What are we trying to hold on to here? The target is a Rieske domain-containing protein from Planctomycetota; Rieske domains are best known for carrying an iron-sulfur cluster held by cysteine and histidine side chains. Its sequence is:
Target: MTPPTIRQGRIHTMPTEEDWHDLCALNDIDEEEPHFVNAGGRELMVVRVGDEVSVFTDSCPHIGASMVGAVVEDGHVECPLHGACFDARSGEVSDGPTDQNLQCHPSRLDGERVYVRLESAGS

Where does the binder sit? It covers a patch built mostly from loops, with a few strand residues at the edges. One side is acidic, with the target's Asp30, Glu32 and Glu33, and Glu43 and Glu78 add charge elsewhere. Between them lie greasier or smaller residues: Ile63, Ala65, Val68, Gly69, Val71, Pro80 and Leu81, with the polar Ser66 and His82 among them. The binder is a 92-residue helical miniprotein that meets this patch mainly through its helices 2 and 4.
Starting binder: SEQERKRRRAYEIFKELLEELLPGLSPEARRFYEEQMKGYLERRARRGKIVIPEEDVEREVEELKRRMKGEKDVDRIVEMMFKLMHGLILKQ

The predicted pose of the binder on its target:
Amino acid sequence: MTPPTIRQGRIHTMPTEEDWHDLCALNDIDEEEPHFVNAGGRELMVVRVGDEVSVFTDSCPHIGASMVGAVVEDGHVECPLHGACFDARSGEVSDGPTDQNLQCHPSRLDGERVYVRLESAGS
Amino acid sequence: SEQERKRRRAYEIFKELLEELLPGLSPEARRFYEEQMKGYLERRARRGKIVIPEEDVEREVEELKRRMKGEKDVDRIVEMMFKLMHGLILKQ
């Protein structure tokens, strides 16, 4: 957790370490396919482009199916079930039967580990 | 090569699952799913990243068949087949 900063009676609210989940090592992620991991009760898809990562919910918006089996190529990730394509960094749909984007989550790379922020919204 | 042999083995597992779980699949849909899995396995084999834990294959395949018993949604069945194959052939 980010400690509550109690410097002479001042407290401010920050995202806590409970909101951040350690997912994987950067070097575990091949650039030609997503890395799939569960964290915080969610199924997630991690996509690497060079030294950058993006983290999405593992759910193709066409029918809600997992993207396991997807290929990452030319800056896009392609769902294997019906061929929907999404920008590998932003998750914006670029081609396919759906016009909805992947759900993107805030992420960070700290050293060689990838973290995602999954807020406990109202729970 | 060892990776090519593993690729062919994994592909046969997938094709057998398609036949057992989706015997009524149209030829066009069957070809589409087979080509998607073929591409996936070729990419994995090219990087030397196919592992087939033979001791687990029969157990995991039978478990999937039990979980999909009565399932009518083709997309759901195929999704779970891709997830099974992914879990079987990864070093992780």

Nothing below has been measured: the structures and the binding effects alike are computed predictions. Each variant is compared with the parent, meaning the best design so far, and its swaps are kept only if it becomes the new parent.

What happens if Arg47 to Ala trims a long charged side chain on helix 2? The swap is predicted to be neutral, and the parent stays. Arg47 forms a salt bridge with the target's Asp30, and Ala47 keeps only a faint contact there. Meanwhile the binder's Arg43 gains a salt bridge with Glu33, which may make up for the lost charge pairing.

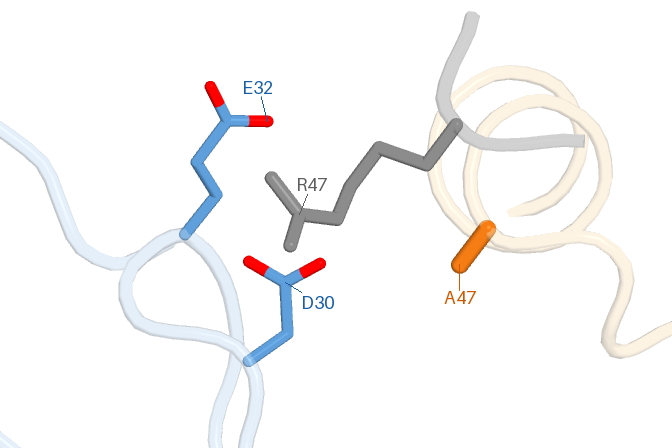
Arg47 to Ala, with the old side chain in gray, the new one in orange and the target's Asp30 and Glu32 in blue. The close-ups each come from a single predicted structure, whose polar contacts are dashed; the description keeps to bonds found in a majority of the models.

What if the same Arg47 to Ala is joined by Met80 to Glu on helix 4? Together they are predicted to be harmful, and the parent stays. Arg47 again gives up its salt bridge with Asp30, but that swap alone is predicted to be neutral, so suspicion falls on Met80 to Glu. Residue 80 has no lasting target contact before or after, so the contacts don't say why a charge is unwelcome there.

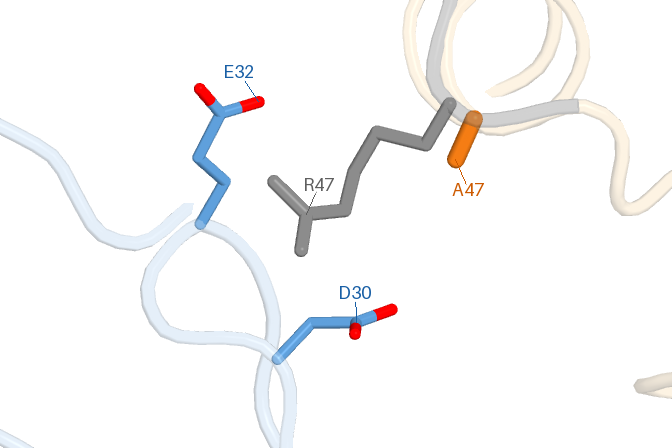
Arg47 to Ala in the variant that also carries Met80 to Glu, with the target's Asp30 and Glu32.

Further along helix 4, does His86 to Phe offer the target a better ring? Computed binding goes down, and the swap is not kept. His86 rests against the target's Val68, and so does Phe86. A greasier ring beside a greasy valine sounds reasonable, yet the prediction disagrees, and the contacts leave the reason open.

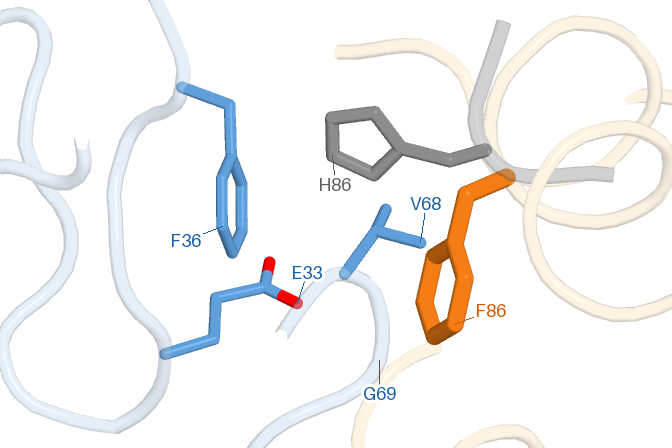
His86 to Phe, with the target's Glu33, Phe36, Val68 and Gly69.

Can the very end of the chain matter? Take Gln92 to Lys, in the closing loop. This swap is predicted to be deleterious, so the parent is unchanged. Neither Gln92 nor Lys92 has a lasting contact with the target in these models. The swap adds a positive charge, but nothing at the interface shows how that does harm.

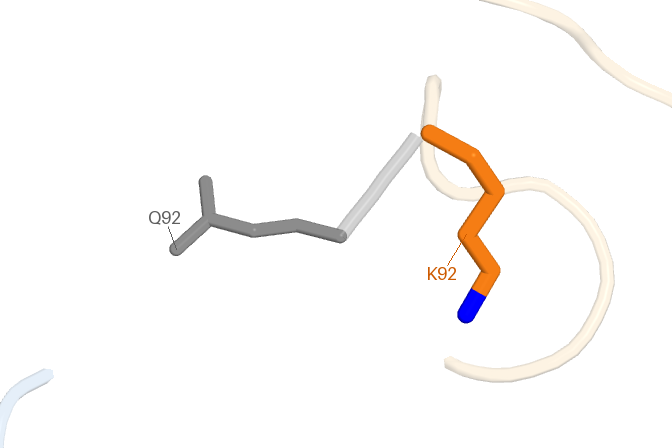
Gln92 to Lys, with the old binder laid onto the new pose and no target residue close enough to be drawn.

On helix 2, how does the site take Phe32 to Trp together with Arg43 to Ser? The pair is predicted to be strongly deleterious, and neither swap is kept. In the parent, Phe32 covers the target's Leu81 and His82, while Arg43 lies along Val71. The variant's modelled pose is too uncertain to read new contacts from. A bulkier ring and a much shorter side chain arrive together, so the damage can't be assigned to either.

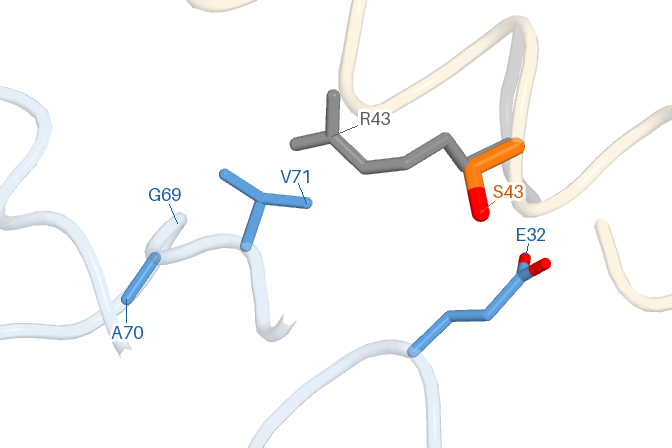
Arg43 to Ser, with the variant laid onto the earlier design's pose, near the target's Glu32, Gly69, Ala70 and Val71.

Now two lysines: what do Lys49 to Arg and Lys83 to Gln do together? They are predicted to diminish binding, and the parent stays. Lys49 has a salt bridge with Asp30, whereas Arg49 only grazes Asp28. Lys83 has a salt bridge with Glu43 and lies against Ser66 and Val68; Gln83 keeps just a hydrogen bond to Ser66. Two charge pairings vanish at once, a likely part of the cost, though the split between them is unknown.

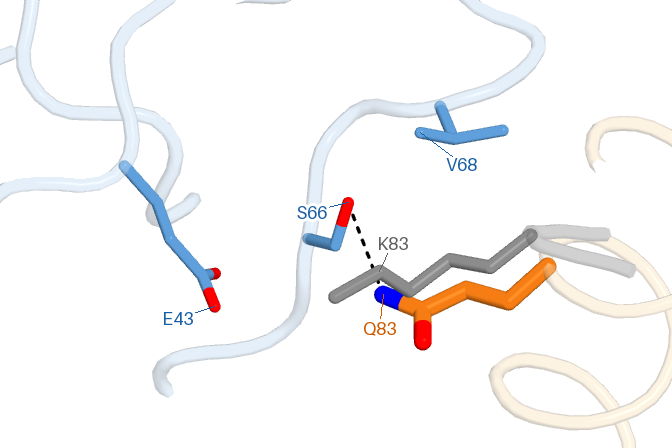
Lys83 to Gln, with the target's Glu43, Ser66 and Val68.

Can a residue that never meets the target change anything? Try Leu64 to Phe on helix 3. This one is predicted to be beneficial, and Phe64 is carried forward in a new parent. Neither side chain contacts the target, and the model even loses the Lys49 salt bridge with Asp30. The gain may come from within the binder, where a larger aromatic side chain could fill space differently, but the interface doesn't show it.

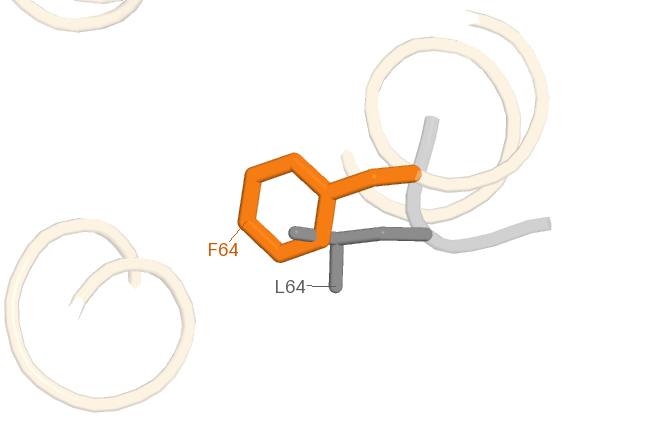
Leu64 to Phe, with no target residue close enough to be drawn.

Back on helix 2, what do Gln36 to Lys and Tyr40 to Met bring as a pair? Computed binding goes up, and both swaps join Phe64 in the new parent. Gln36 touches the target's Pro80; Lys36 keeps that contact and adds a salt bridge with Glu78, a natural match of opposite charges. Tyr40 rests on Gly69, while Met40 touches Gly69 and Glu33 only lightly. Around them, Phe32 reaches Pro80 and Tyr33 gains a hydrogen bond to the backbone of Leu81. This variant alone can't divide the credit.

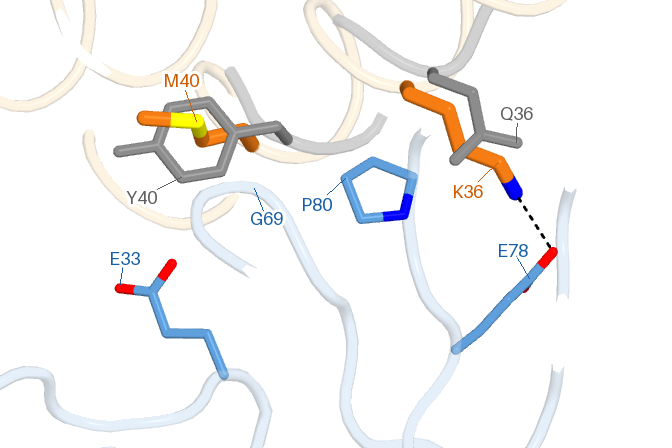
Gln36 to Lys and Tyr40 to Met, with the target's Glu33, Gly69, Glu78 and Pro80.

What does Asp75 to Gly do on helix 4? It is predicted to be severely harmful, and the parent stands. Asp75 lies against the target's Ile63 and His82 and hydrogen-bonds to His82. Gly75 has no side chain to do either, and is left with a slight contact to Leu81. Losing that polar partner for His82 is a plausible reason for the drop.

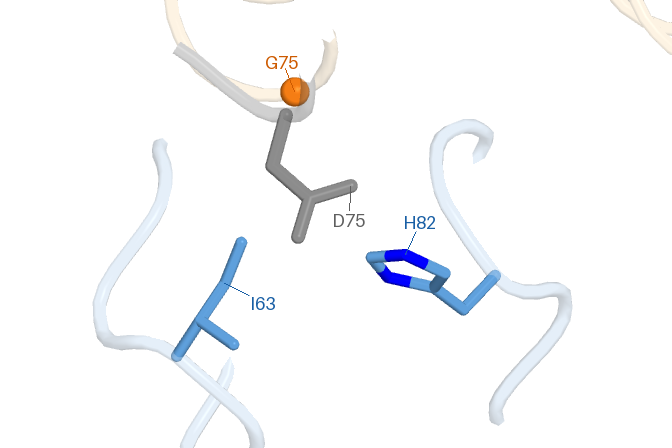
Asp75 to Gly, with the target's Ile63 and His82.

Would more aromatic surface help helix 2, through Tyr33 to Trp and Arg43 to Tyr? Computed binding goes down sharply, and neither swap is kept. Tyr33 covers Leu81 and hydrogen-bonds to its backbone, while Arg43 lies against Glu32 and Val71. The variant's pose is again too uncertain to say what replaces these contacts. Tyr43 does lack arginine's positive charge, a poor trade beside acidic residues, but Trp33 may be as much to blame.

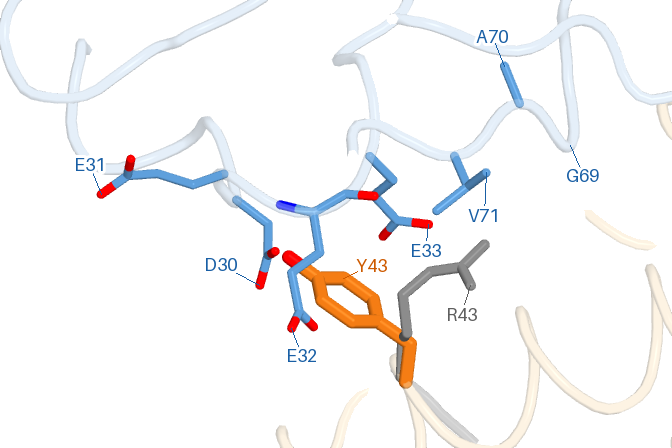
Arg43 to Tyr, with the variant laid onto the earlier design's pose, near target residues including Asp30, Glu32, Glu33 and Val71.

If glycine leaves position 75 empty, what about filling it with Asp75 to Phe? This swap too is predicted to be deleterious, though less severely than glycine, and Asp75 remains. Phe75 makes broad contact with Ile63, Leu81 and His82, so touch is not what is missing. The hydrogen bond to His82 is gone, since a phenylalanine side chain can't form one, and that may be what counts.

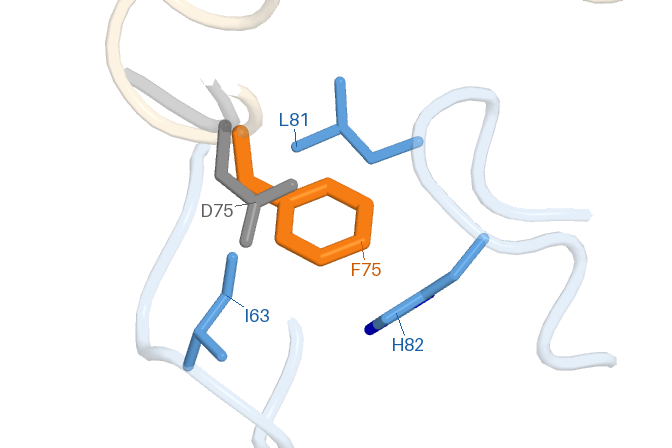
Asp75 to Phe, with the target's Ile63, Leu81 and His82.

How does the parent respond to Phe32 to Tyr with Arg47 to Ala? Together they are predicted to diminish binding greatly, and the parent is unchanged. Phe32 covers Pro80, Leu81 and His82; Tyr32 keeps only Pro80, though it gains hydrogen bonds to the backbone of Pro80 and Gly83. Arg47 now has salt bridges with both Asp30 and Glu33, and Ala47 loses them. Less greasy cover and less charge pairing could each contribute.

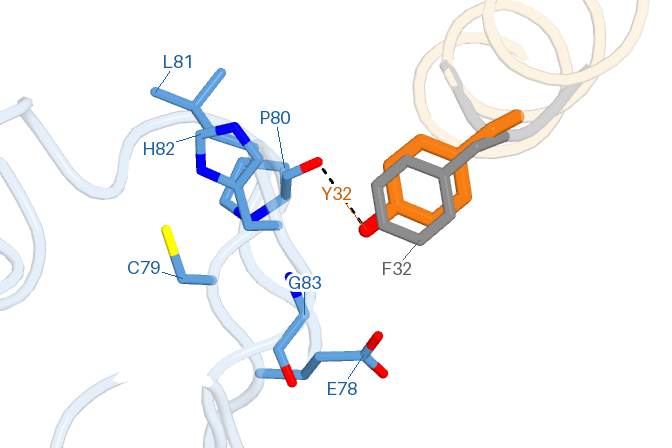
Phe32 to Tyr, with the target's Glu78 to Gly83 stretch.

Suppose position 47 keeps a polar side chain, through Arg47 to His. Is that enough? The swap is predicted to be strongly harmful, and Arg47 stays. His47 holds a hydrogen bond to Asp30 but has neither salt bridge. Contacts elsewhere weaken too: Phe32 leaves His82, and Lys36 leaves Pro80. Histidine is shorter than arginine and often uncharged, so it may be a weak answer to two acids.

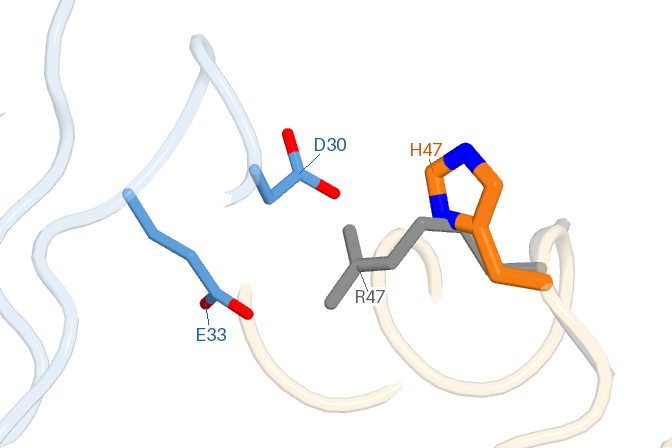
Arg47 to His, with the target's Asp30 and Glu33.

What if Tyr33 to Lys comes with Arg46 to Gly? Computed binding goes down, and both original residues remain. Tyr33 loses its cover of Leu81 and its backbone hydrogen bond, leaving Lys33 with a marginal touch. Arg46 has a salt bridge with Glu32 that Gly46 cannot make. A charged side chain suits greasy Leu81 poorly, but the missing arginine may matter just as much.

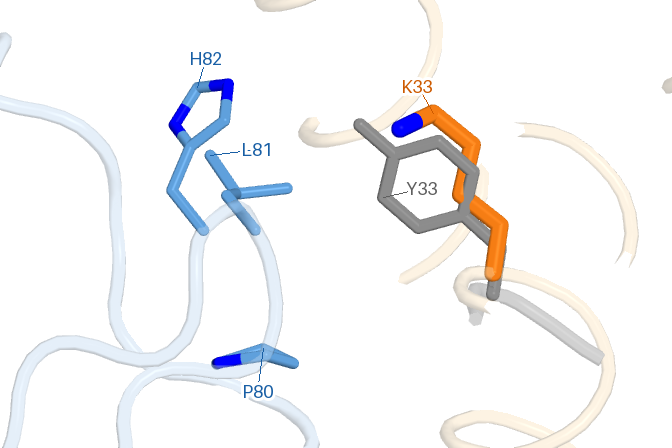
Tyr33 to Lys, with the target's Pro80, Leu81 and His82.

So does Tyr33 need its hydroxyl? Tyr33 to Phe asks exactly that. The swap is predicted to be harmless but no improvement, so the parent keeps Tyr33. Phe33 loses the hydrogen bond to the backbone of Leu81 yet still covers Leu81 itself. The ring's greasy contact therefore seems to matter more than the hydroxyl.

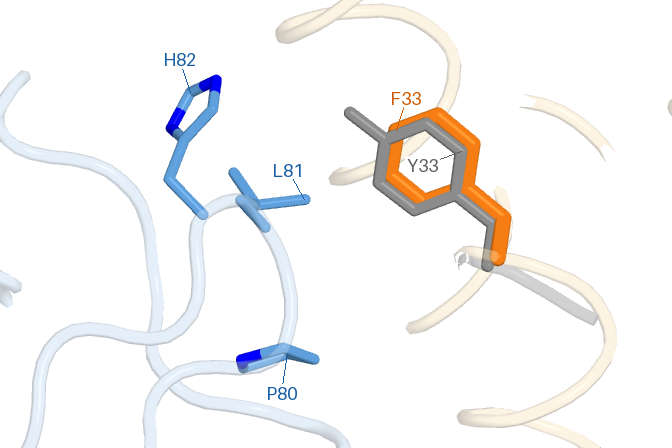
Tyr33 to Phe, with the target's Pro80, Leu81 and His82.

What about Met85 to Phe, on helix 4 but out of the target's reach? It is predicted to boost binding, and Phe85 is carried forward in a new parent. Residue 85 makes no lasting target contact either way. Elsewhere, Met40 now sits firmly on Gly69, and Gln92 reaches His35 and hydrogen-bonds to the backbone of Phe36, while Tyr33 loses its hydrogen bond to Leu81. The effect is presumably indirect, perhaps through how the bulkier ring sits within the binder.

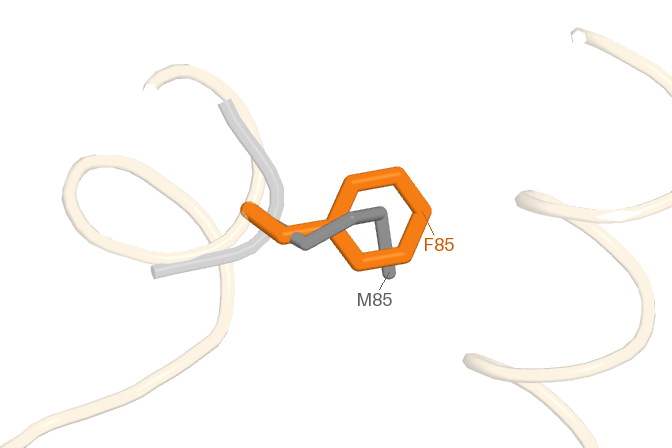
Met85 to Phe, with no target residue close enough to be drawn.

And Lys36 to Gln, which puts the starting residue back while Met40 stays? Computed binding goes down by a wide margin, and Lys36 is kept. Gln36 still touches Pro80 but has no salt bridge with Glu78, because it carries no charge. Arg47 also loses its salt bridge with Glu33, and Gln92 lets go of His35 and Phe36. In this parent, at least, lysine's charge appears to be worth a good deal.

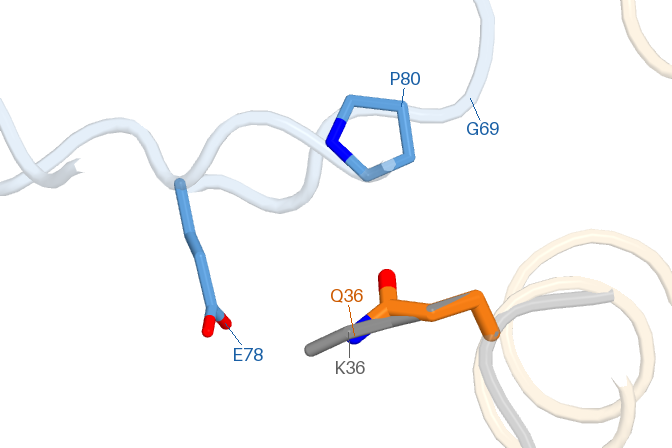
Lys36 to Gln, with the target's Gly69, Glu78 and Pro80.

Which design stands at the end? It is the parent carrying Gln36 to Lys, Tyr40 to Met, Leu64 to Phe and Met85 to Phe, predicted to bind far better than the start, with a confidently modelled interface.
Final binder: SEQERKRRRAYEIFKELLEELLPGLSPEARRFYEEKMKGMLERRARRGKIVIPEEDVEREVEEFKRRMKGEKDVDRIVEMMFKLFHGLILKQ

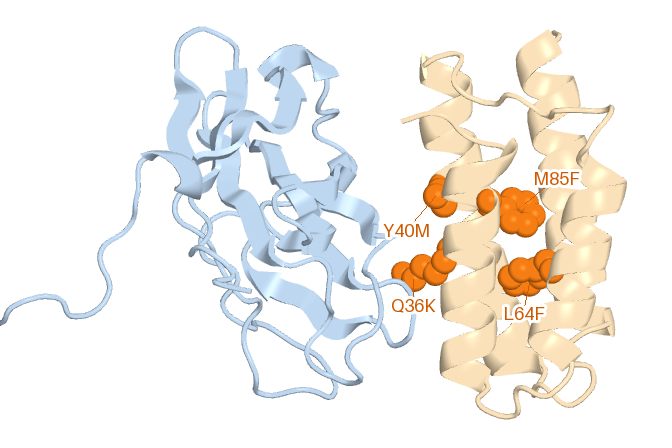
The whole final complex, with the target in pale blue, the binder in pale orange and the side chains that differ from the start as orange spheres.

What, then, does this target want from a binder? The predictions favor a greasy center with charges placed around it. Against Pro80, Leu81 and His82, they favor phenylalanine at 32 and a phenylalanine or tyrosine at 33. Tryptophan at either position, tyrosine at 32 and lysine at 33 all appear in losing variants, though always beside a second swap.

Against the acids, they favor positive charge: Lys36 for Glu78, which has the clearest support, and Arg43, Arg46 and Arg47 for the Asp30 to Glu33 stretch. Position 47 carries a caution, since alanine is predicted to be neutral in the starting design while histidine is predicted to be strongly harmful in a later parent. Lys83, facing Glu43, also looks worth keeping, but it was swapped only alongside Lys49.

Near His82, the predictions favor Asp75, a polar side chain that can hydrogen-bond; both an empty position and a greasy ring are predicted to do worse. His86 and Gln92 are also best left alone by the same measure, even though the contacts don't explain why their swaps fare poorly. Away from the interface, phenylalanine at 64 and 85 is predicted to help, while glutamate at 80 is probably one to avoid. A side chain can matter to the prediction without touching the target, and one that touches it broadly, as Phe75 does, can still be predicted to weaken binding.